Engineer: The target is a DUF188 domain-containing protein from Halonatronomonas betaini, or possibly one domain of it: MKILVDGDGSPVIQITEKIAKEFSYKLIIFTNYAHQIESDYAKIKKLDIESQSVDMEIINRVEAGDIVITQDYGLAALVLGKGATVLNNSGNRYTEENIDNLLAKRHLYAKMRRANKRHPTHSKRTPEEDKNFKKCLIRLLEGRD

The starting design is a 90-residue minibinder: DDAARRFVFILRLAARLLGKVIDLVRRFPDMSITAIRRYARFLLSNLLDEYDDDLSEREAIFLEQLYDVAINIFLSVLRRRRRRRRRRRQ

The two are predicted to dock like this:
Amino acid sequence: MKILVDGDGSPVIQITEKIAKEFSYKLIIFTNYAHQIESDYAKIKKLDIESQSVDMEIINRVEAGDIVITQDYGLAALVLGKGATVLNNSGNRYTEENIDNLLAKRHLYAKMRRANKRHPTHSKRTPEEDKNFKKCLIRLLEGRD
Amino acid sequence: DDAARRFVFILRLAARLLGKVIDLVRRFPDMSITAIRRYARFLLSNLLDEYDDDLSEREAIFLEQLYDVAINIFLSVLRRRRRRRRRRRQ
């Protein structure tokens, strides 16, 4: 069992590394921009941007029972089909029950931008999001005894 | 003419999206139909974001319709192939 991280633009790499180390879980971070990540615990998978995608490399390695950390709804949809647990950077799970609604919302927002309609913009990341992510990840790891 | 160039451009975008779905299935031949449909929807949403300045509303609607038809055809073919493969294994 392992934790797989979509590392490109992730604000939770350090939090995830600390928790994975405390629970002795294998941690792999996938990125096209490996020079932006330093770690003495995680395995950093450096990917060639022209020949490899983060999404496809994670899908290739994910197994049932693994935890995947990503904001990407497309990756989430695929790894849910392989039996992984998916957690976003705010500590919210993508599930078989909610993923279709999330995809539909994303599609609607794309249409709204094209029609010049206003839509909600994301706010800056807060300390509460860090706390929630930490709590949710710890809970997942404790429940896997 | 310009109308023909736009039509060909939309066809090429739809073909690019379908090509990505085909590549996914080639790499992961047992991927569920449900997961493939979710991925296909995600790809369209991303492309519409990418081409926000380049596509009119009418062109985006046409692209979506064309792509939906192409995906439904591809998935129909895929389901038929998987049924034959299961029978041969039995």

Where do they meet?

Analyst: On a mostly helical surface of the target, running from a hydrophobic patch around Met56 and Leu78, past acidic Glu96 and Asp100, to a basic stretch from Arg106 to Arg114. The binder lays its second helix along it, flanked by its first and third. All structures and binding effects here are computed, not measured.

Engineer: The first round is R38N. The binder's Arg38, in its second helix, lies against target Ala77, Ile99 and Leu103 and forms salt bridges with Glu96 and Asp100. Good idea or bad idea for binding?

Analyst: Bad idea; predicted binding drops sharply, and the binder has no reliable placement. Asparagine probably lacks both the reach to cover those hydrophobic residues and the charge to pair with the acids.

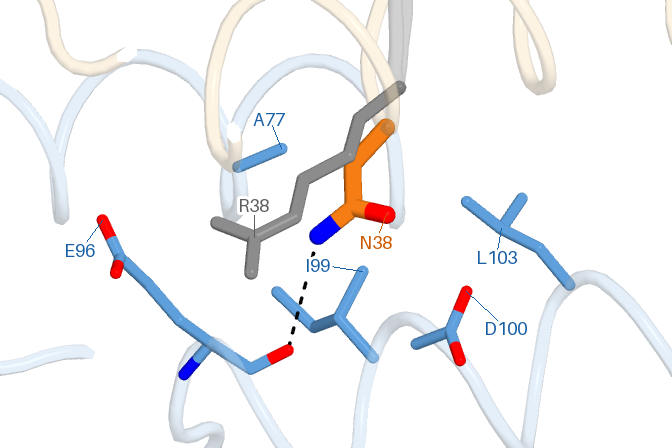
R38N near target Glu96, Ile99, Asp100 and Leu103, with the old side chain gray, the new one orange and target residues blue. Dashes in these pictures mark polar contacts in a single prediction; a bond that most other predictions lack is treated as absent in the text.

Engineer: Further along that helix, binder Asp49 forms a salt bridge with target Arg113. If we swap in D49Q, does the binder hold on any differently?

Analyst: Not really; the prediction is about the same. Gln49 only grazes target Arg106 and Arg113, while binder Ala35 picks up target Leu78. That salt bridge seems dispensable, and the parent sequence stays.

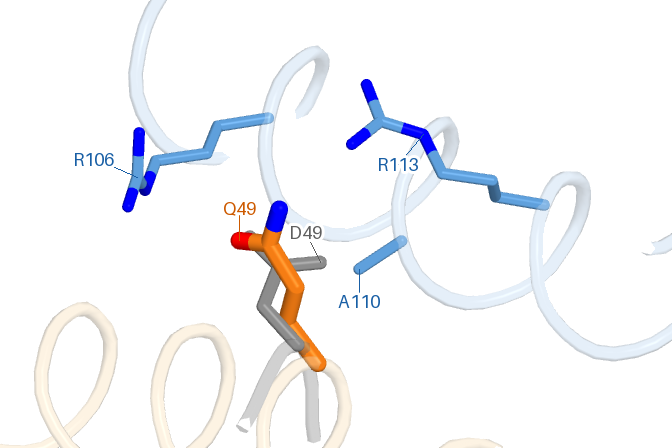
D49Q with target Arg106, Ala110 and Arg113.

Engineer: Arg27, in the binder's first helix, just brushes target Met56. Is binding gained or reduced with R27K?

Analyst: Neither; it's essentially unchanged in the model. Lysine brushes Met56 too, so trading positive side chains at this fringe apparently matters little. We keep arginine.

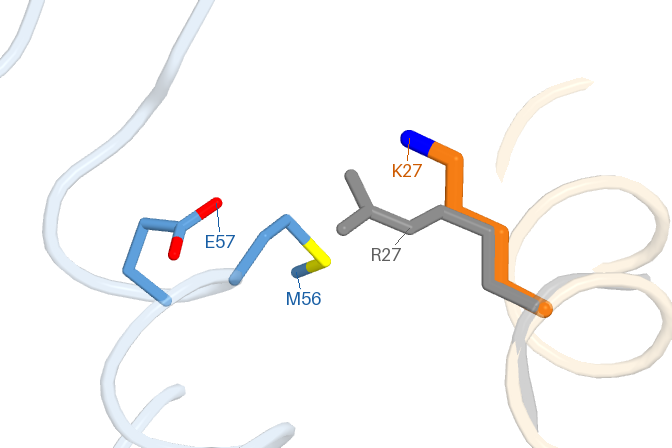
R27K with target Met56 and Glu57.

Engineer: Glu64, in the binder's third helix, hydrogen-bonds to target His107. What's the effect of E64L?

Analyst: Negative. Predicted binding is plainly weaker, and the docking becomes uncertain. Leucine's side chain cannot hydrogen-bond, which likely makes it a poor partner for this polar spot.

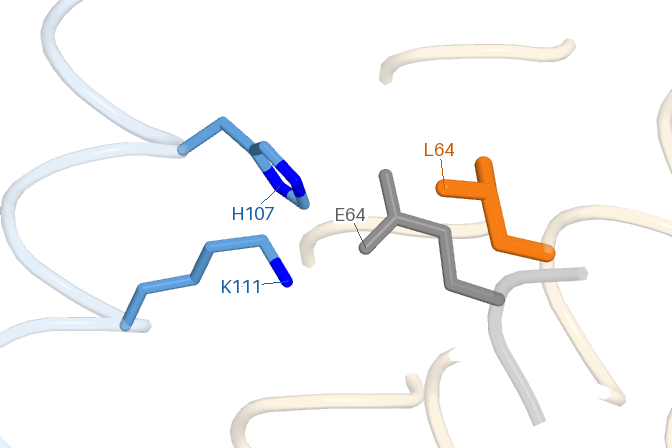
E64L with target His107 and Lys111.

Engineer: Now D49E/A60V. Binder Asp49 pairs with target Arg113, and Ala60, in the third helix, rests against target Arg114. Good idea or bad?

Analyst: Good idea; predicted affinity rises, and this becomes the parent sequence. Glu49 pairs with target Arg106 instead and touches Ala110. Val60 still meets Arg114, which gains backbone hydrogen bonds with binder Asp52 and Leu55. Glutamate's longer reach or valine's extra bulk could help, but the two changed together.

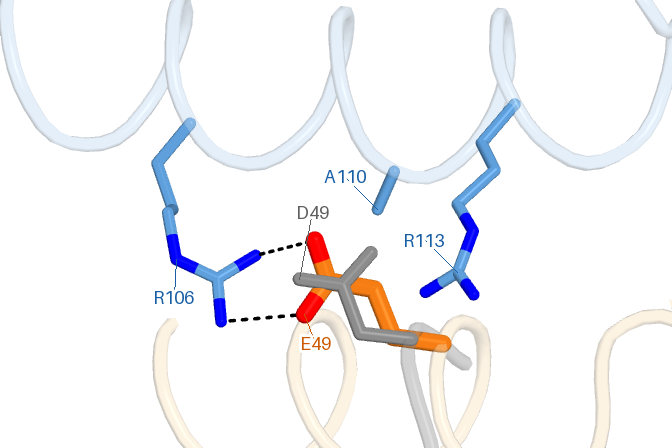
D49E with target Arg106, Ala110 and Arg113.

Engineer: Leu24, in the binder's first helix, covers target Met56 and Leu78, while Arg38 bridges to target Glu96 and Asp100. Does L24A/R38E change the hold?

Analyst: Yes, the model has it losing hold badly, with no trustworthy pose. Alanine offers less hydrophobic surface, and glutamate would face like charges. Either mutation could be responsible.

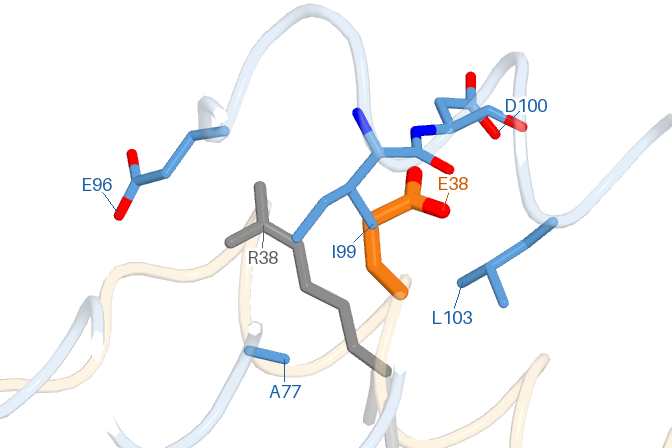
R38E with target Glu96, Ile99, Asp100 and Leu103.

Engineer: Is binding gained or reduced with R38T/E49Y? Binder Arg38 has those same acidic partners, and Glu49 contacts target Arg106 and Ala110.

Analyst: Greatly reduced, by prediction, and the arrangement is uncertain. Neither replacement can form a salt bridge. Losing Arg38 may be enough, as it was with asparagine, so this says little about tyrosine alone.

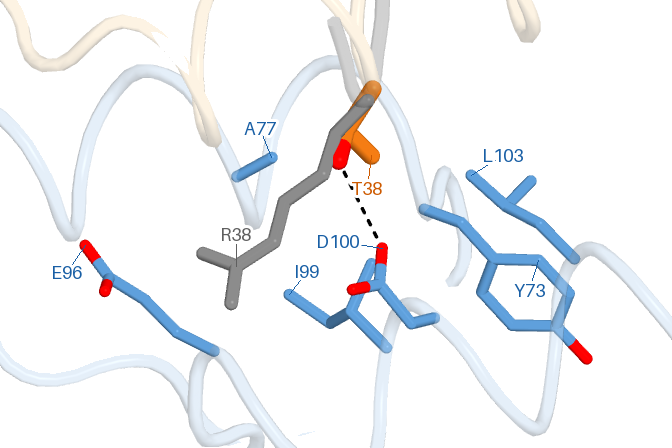
R38T with target Ala77, Glu96, Ile99, Asp100 and Leu103.

Engineer: Ser45, in the binder's second helix, sits against target Arg106 and hydrogen-bonds to His107. S45K?

Analyst: Negative, and strongly so in the prediction, which finds no dependable pose. Lysine probably crowds a close contact while bringing positive charge up to Arg106.

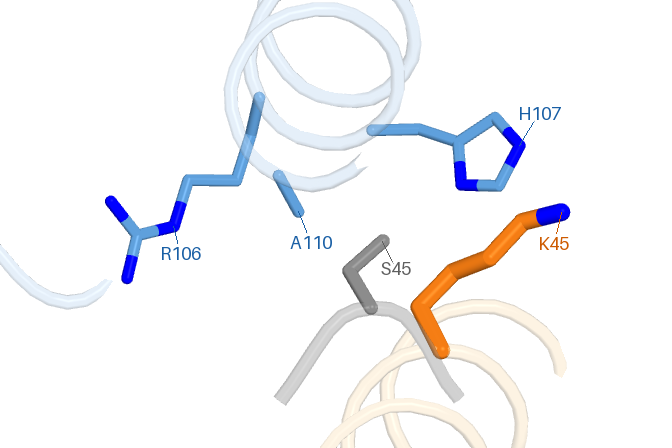
S45K with target Arg106, His107 and Ala110.

Engineer: How about S45R/E57R, good idea or bad? Binder Ser45 meets target Arg106 and His107, and Glu57, in the third helix, skims target Arg114.

Analyst: Bad idea; computed binding falls steeply, and the placement is unclear. Both mutations add positive charge facing a basic surface, and Arg45 may be too bulky as well. Their effects can't be separated.

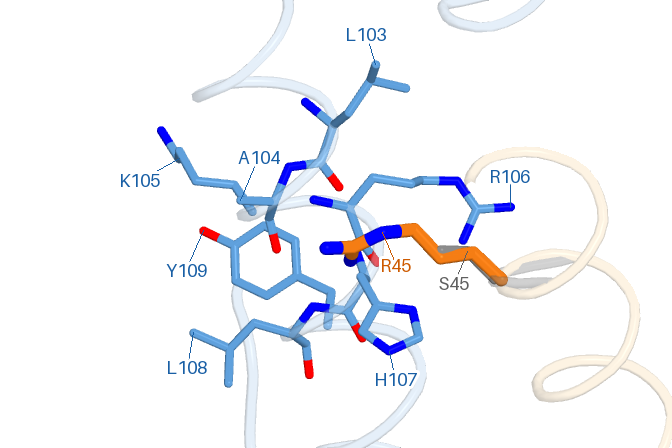
S45R laid onto the parent sequence's pose, with target Leu103, Arg106 and His107.

Engineer: Binder Arg27 still brushes target Met56, and Ser45 still contacts target Arg106 and His107. If we swap in R27Q/S45T, is the hold any different?

Analyst: Yes, it's predicted to hold on better, and both mutations join the parent sequence. Thr45 keeps the hydrogen bond and now also nestles against His107. Gln27 remains marginal, and binder Glu49 loses touch with target Ala110. Threonine's added methyl may improve the fit, though neither mutation is tested alone.

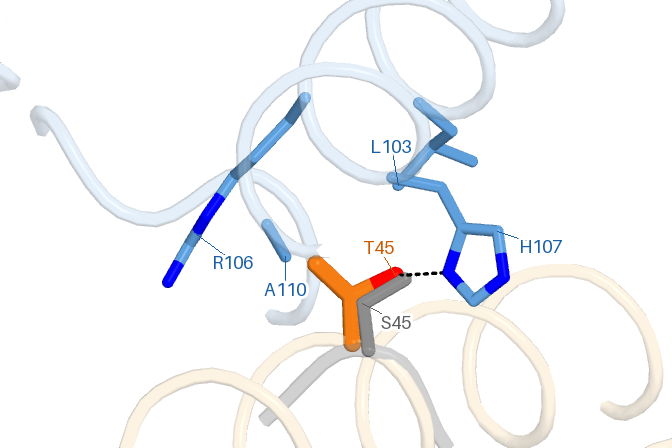
S45T with target Leu103, Arg106, His107 and Ala110.

Engineer: So binder Thr45 touches target Arg106 and His107 and hydrogen-bonds to the latter. Gained or reduced with T45Q?

Analyst: Reduced, by a large predicted margin. Gln45 stays against Arg106 but hydrogen-bonds to the target's Leu103 backbone instead. Binder Arg41 gains a salt bridge with target Asp100, yet binder Leu44 and Glu64 both lose His107, and Glu64 loses its salt bridge with target Lys111. The longer side chain seems to disturb the whole neighborhood.

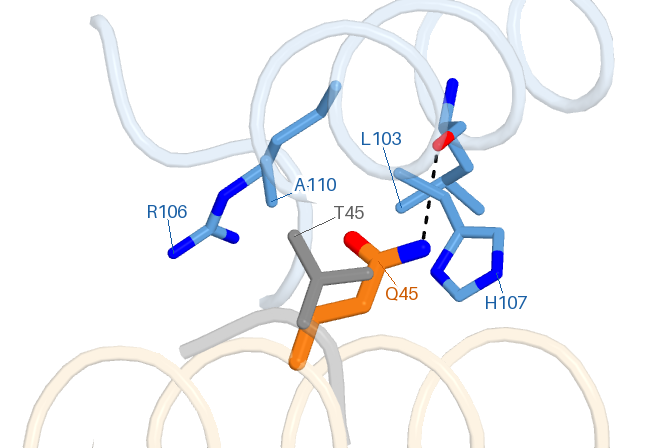
T45Q with target Leu103, Arg106, His107 and Ala110.

Engineer: Ala35, in the binder's second helix, rests on target Leu78, while loop residue Asp54 has no steady target contact. What's the effect of A35R/D54P?

Analyst: Negative; the computed drop is large. Arg35 leaves Leu78 for target Gly81 and a salt bridge with Glu96, Pro54 grazes target Arg114, and binder Phe28 loses target Asn60. Binder Leu48 and Glu49 actually gain contacts, so contacts alone don't explain it. Arginine might be too large there, or proline might strain the loop.

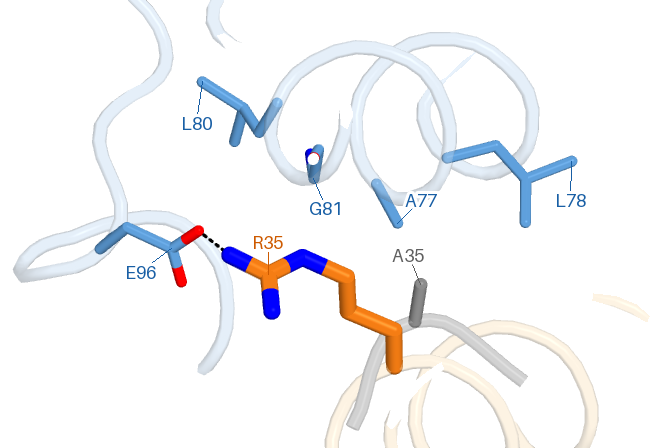
A35R with target Ala77, Leu78, Gly81 and Glu96.

Engineer: Binder Leu24 covers target Met56 and Leu78, and Phe28, in the following loop, lies across target Met56, Ile59 and Asn60. L24Q/F28K: good idea or bad?

Analyst: Bad idea; predicted affinity plunges, leaving no convincing pose. Polar replacements probably cover this hydrophobic patch poorly, though each one's share is unknown.

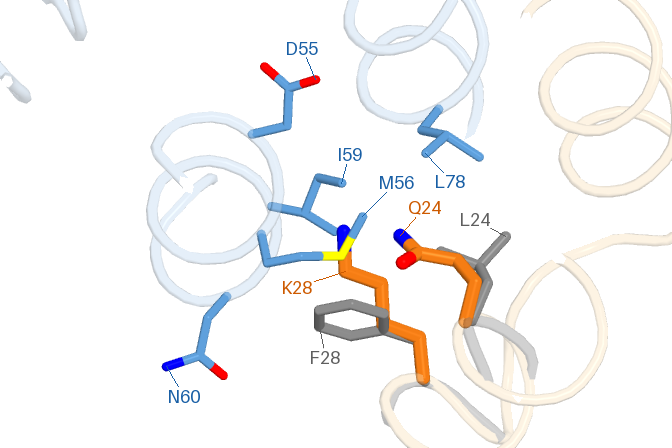
L24Q/F28K laid onto the parent sequence's pose, with target Met56, Ile59, Asn60 and Leu78.

Engineer: Tyr51, in the loop after the binder's second helix, makes no lasting target contact. If we swap in Y51N, does the binder hold on differently?

Analyst: Yes, the modelled hold is better, so we carry it forward. Asn51 lies against target Arg114 and hydrogen-bonds to it. Binder Leu48 also settles against Arg114, with a backbone hydrogen bond, and Glu49 sits more snugly against target Arg106. A small polar residue may let the loop fit around Arg114.

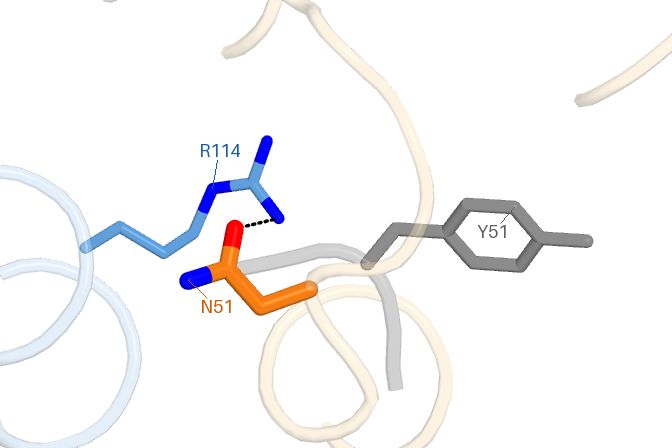
Y51N with target Arg114.

Engineer: Binder Thr45 contacts target Arg106 and His107, while Glu49 pairs with target Arg106 and touches Ala110. Gained or reduced with T45N/E49D?

Analyst: Heavily reduced in the prediction. Asn45 keeps its partners and adds a hydrogen bond to the target's Leu103 backbone, while Asp49 bridges to both Arg106 and Arg113. Binder Val60 regains target Arg114, and Glu64 sits less closely against target Lys111. These contacts don't account for the drop. I suspect the fit at position 45, given glutamine's result, but it isn't isolated.

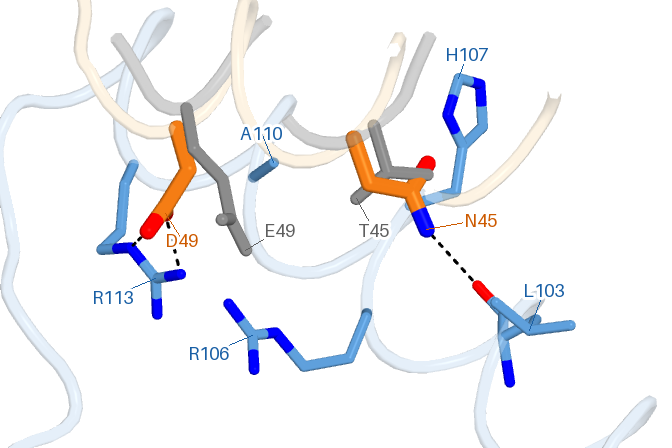
T45N/E49D with target Leu103, Arg106, His107, Ala110 and Arg113.

Engineer: Binder Leu24 now rests on target Leu78. What's the effect of L24V?

Analyst: Negative; predicted binding is plainly weaker. Val24 still touches Leu78, so the reason is uncertain. Valine is shorter and less suited to helices, and either could matter.

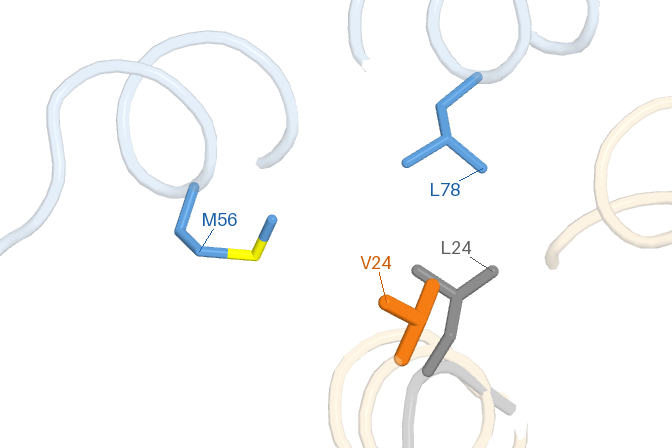
L24V with target Met56 and Leu78.

Engineer: Which design comes out best overall?

Analyst: The one carrying R27Q/S45T/D49E/Y51N/A60V. It is predicted to bind far better than the starting design, with a confidently modelled interface.

Its sequence is: DDAARRFVFILRLAARLLGKVIDLVRQFPDMSITAIRRYARFLLTNLLEENDDDLSEREVIFLEQLYDVAINIFLSVLRRRRRRRRRRRQ

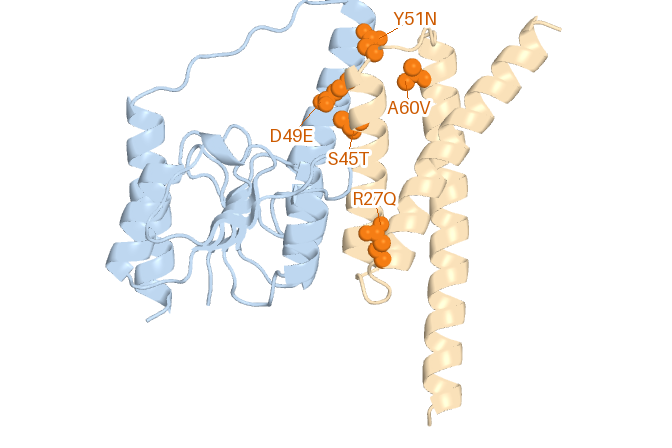
The whole final complex, target pale blue and binder pale orange, with side chains that differ from the start as orange spheres.

Engineer: What does this target want from a binder?

Analyst: The predictions favor hydrophobic cover around target Met56, Ile59 and Leu78, supplied by binder Leu24 and Phe28, with Met31, Ala35 and Tyr39 alongside and Phe42 against target Tyr73 and Gly74. They favor arginine at binder position 38, long enough to cross target Ile99 and Leu103 and charged to pair with Glu96 and Asp100.

Along the target's basic stretch, they favor a small hydroxyl side chain such as threonine at binder position 45, glutamate at 64 for target His107 and Lys111, and asparagine at 51 for target Arg114. Glutamate at 49 suits target Arg106, though that position also tolerates glutamine, and position 27 appears forgiving.

They argue against replacing binder Arg38, shrinking Leu24, making the binder's hydrophobic face polar, putting leucine at 64, or placing amides or long positive side chains at 45.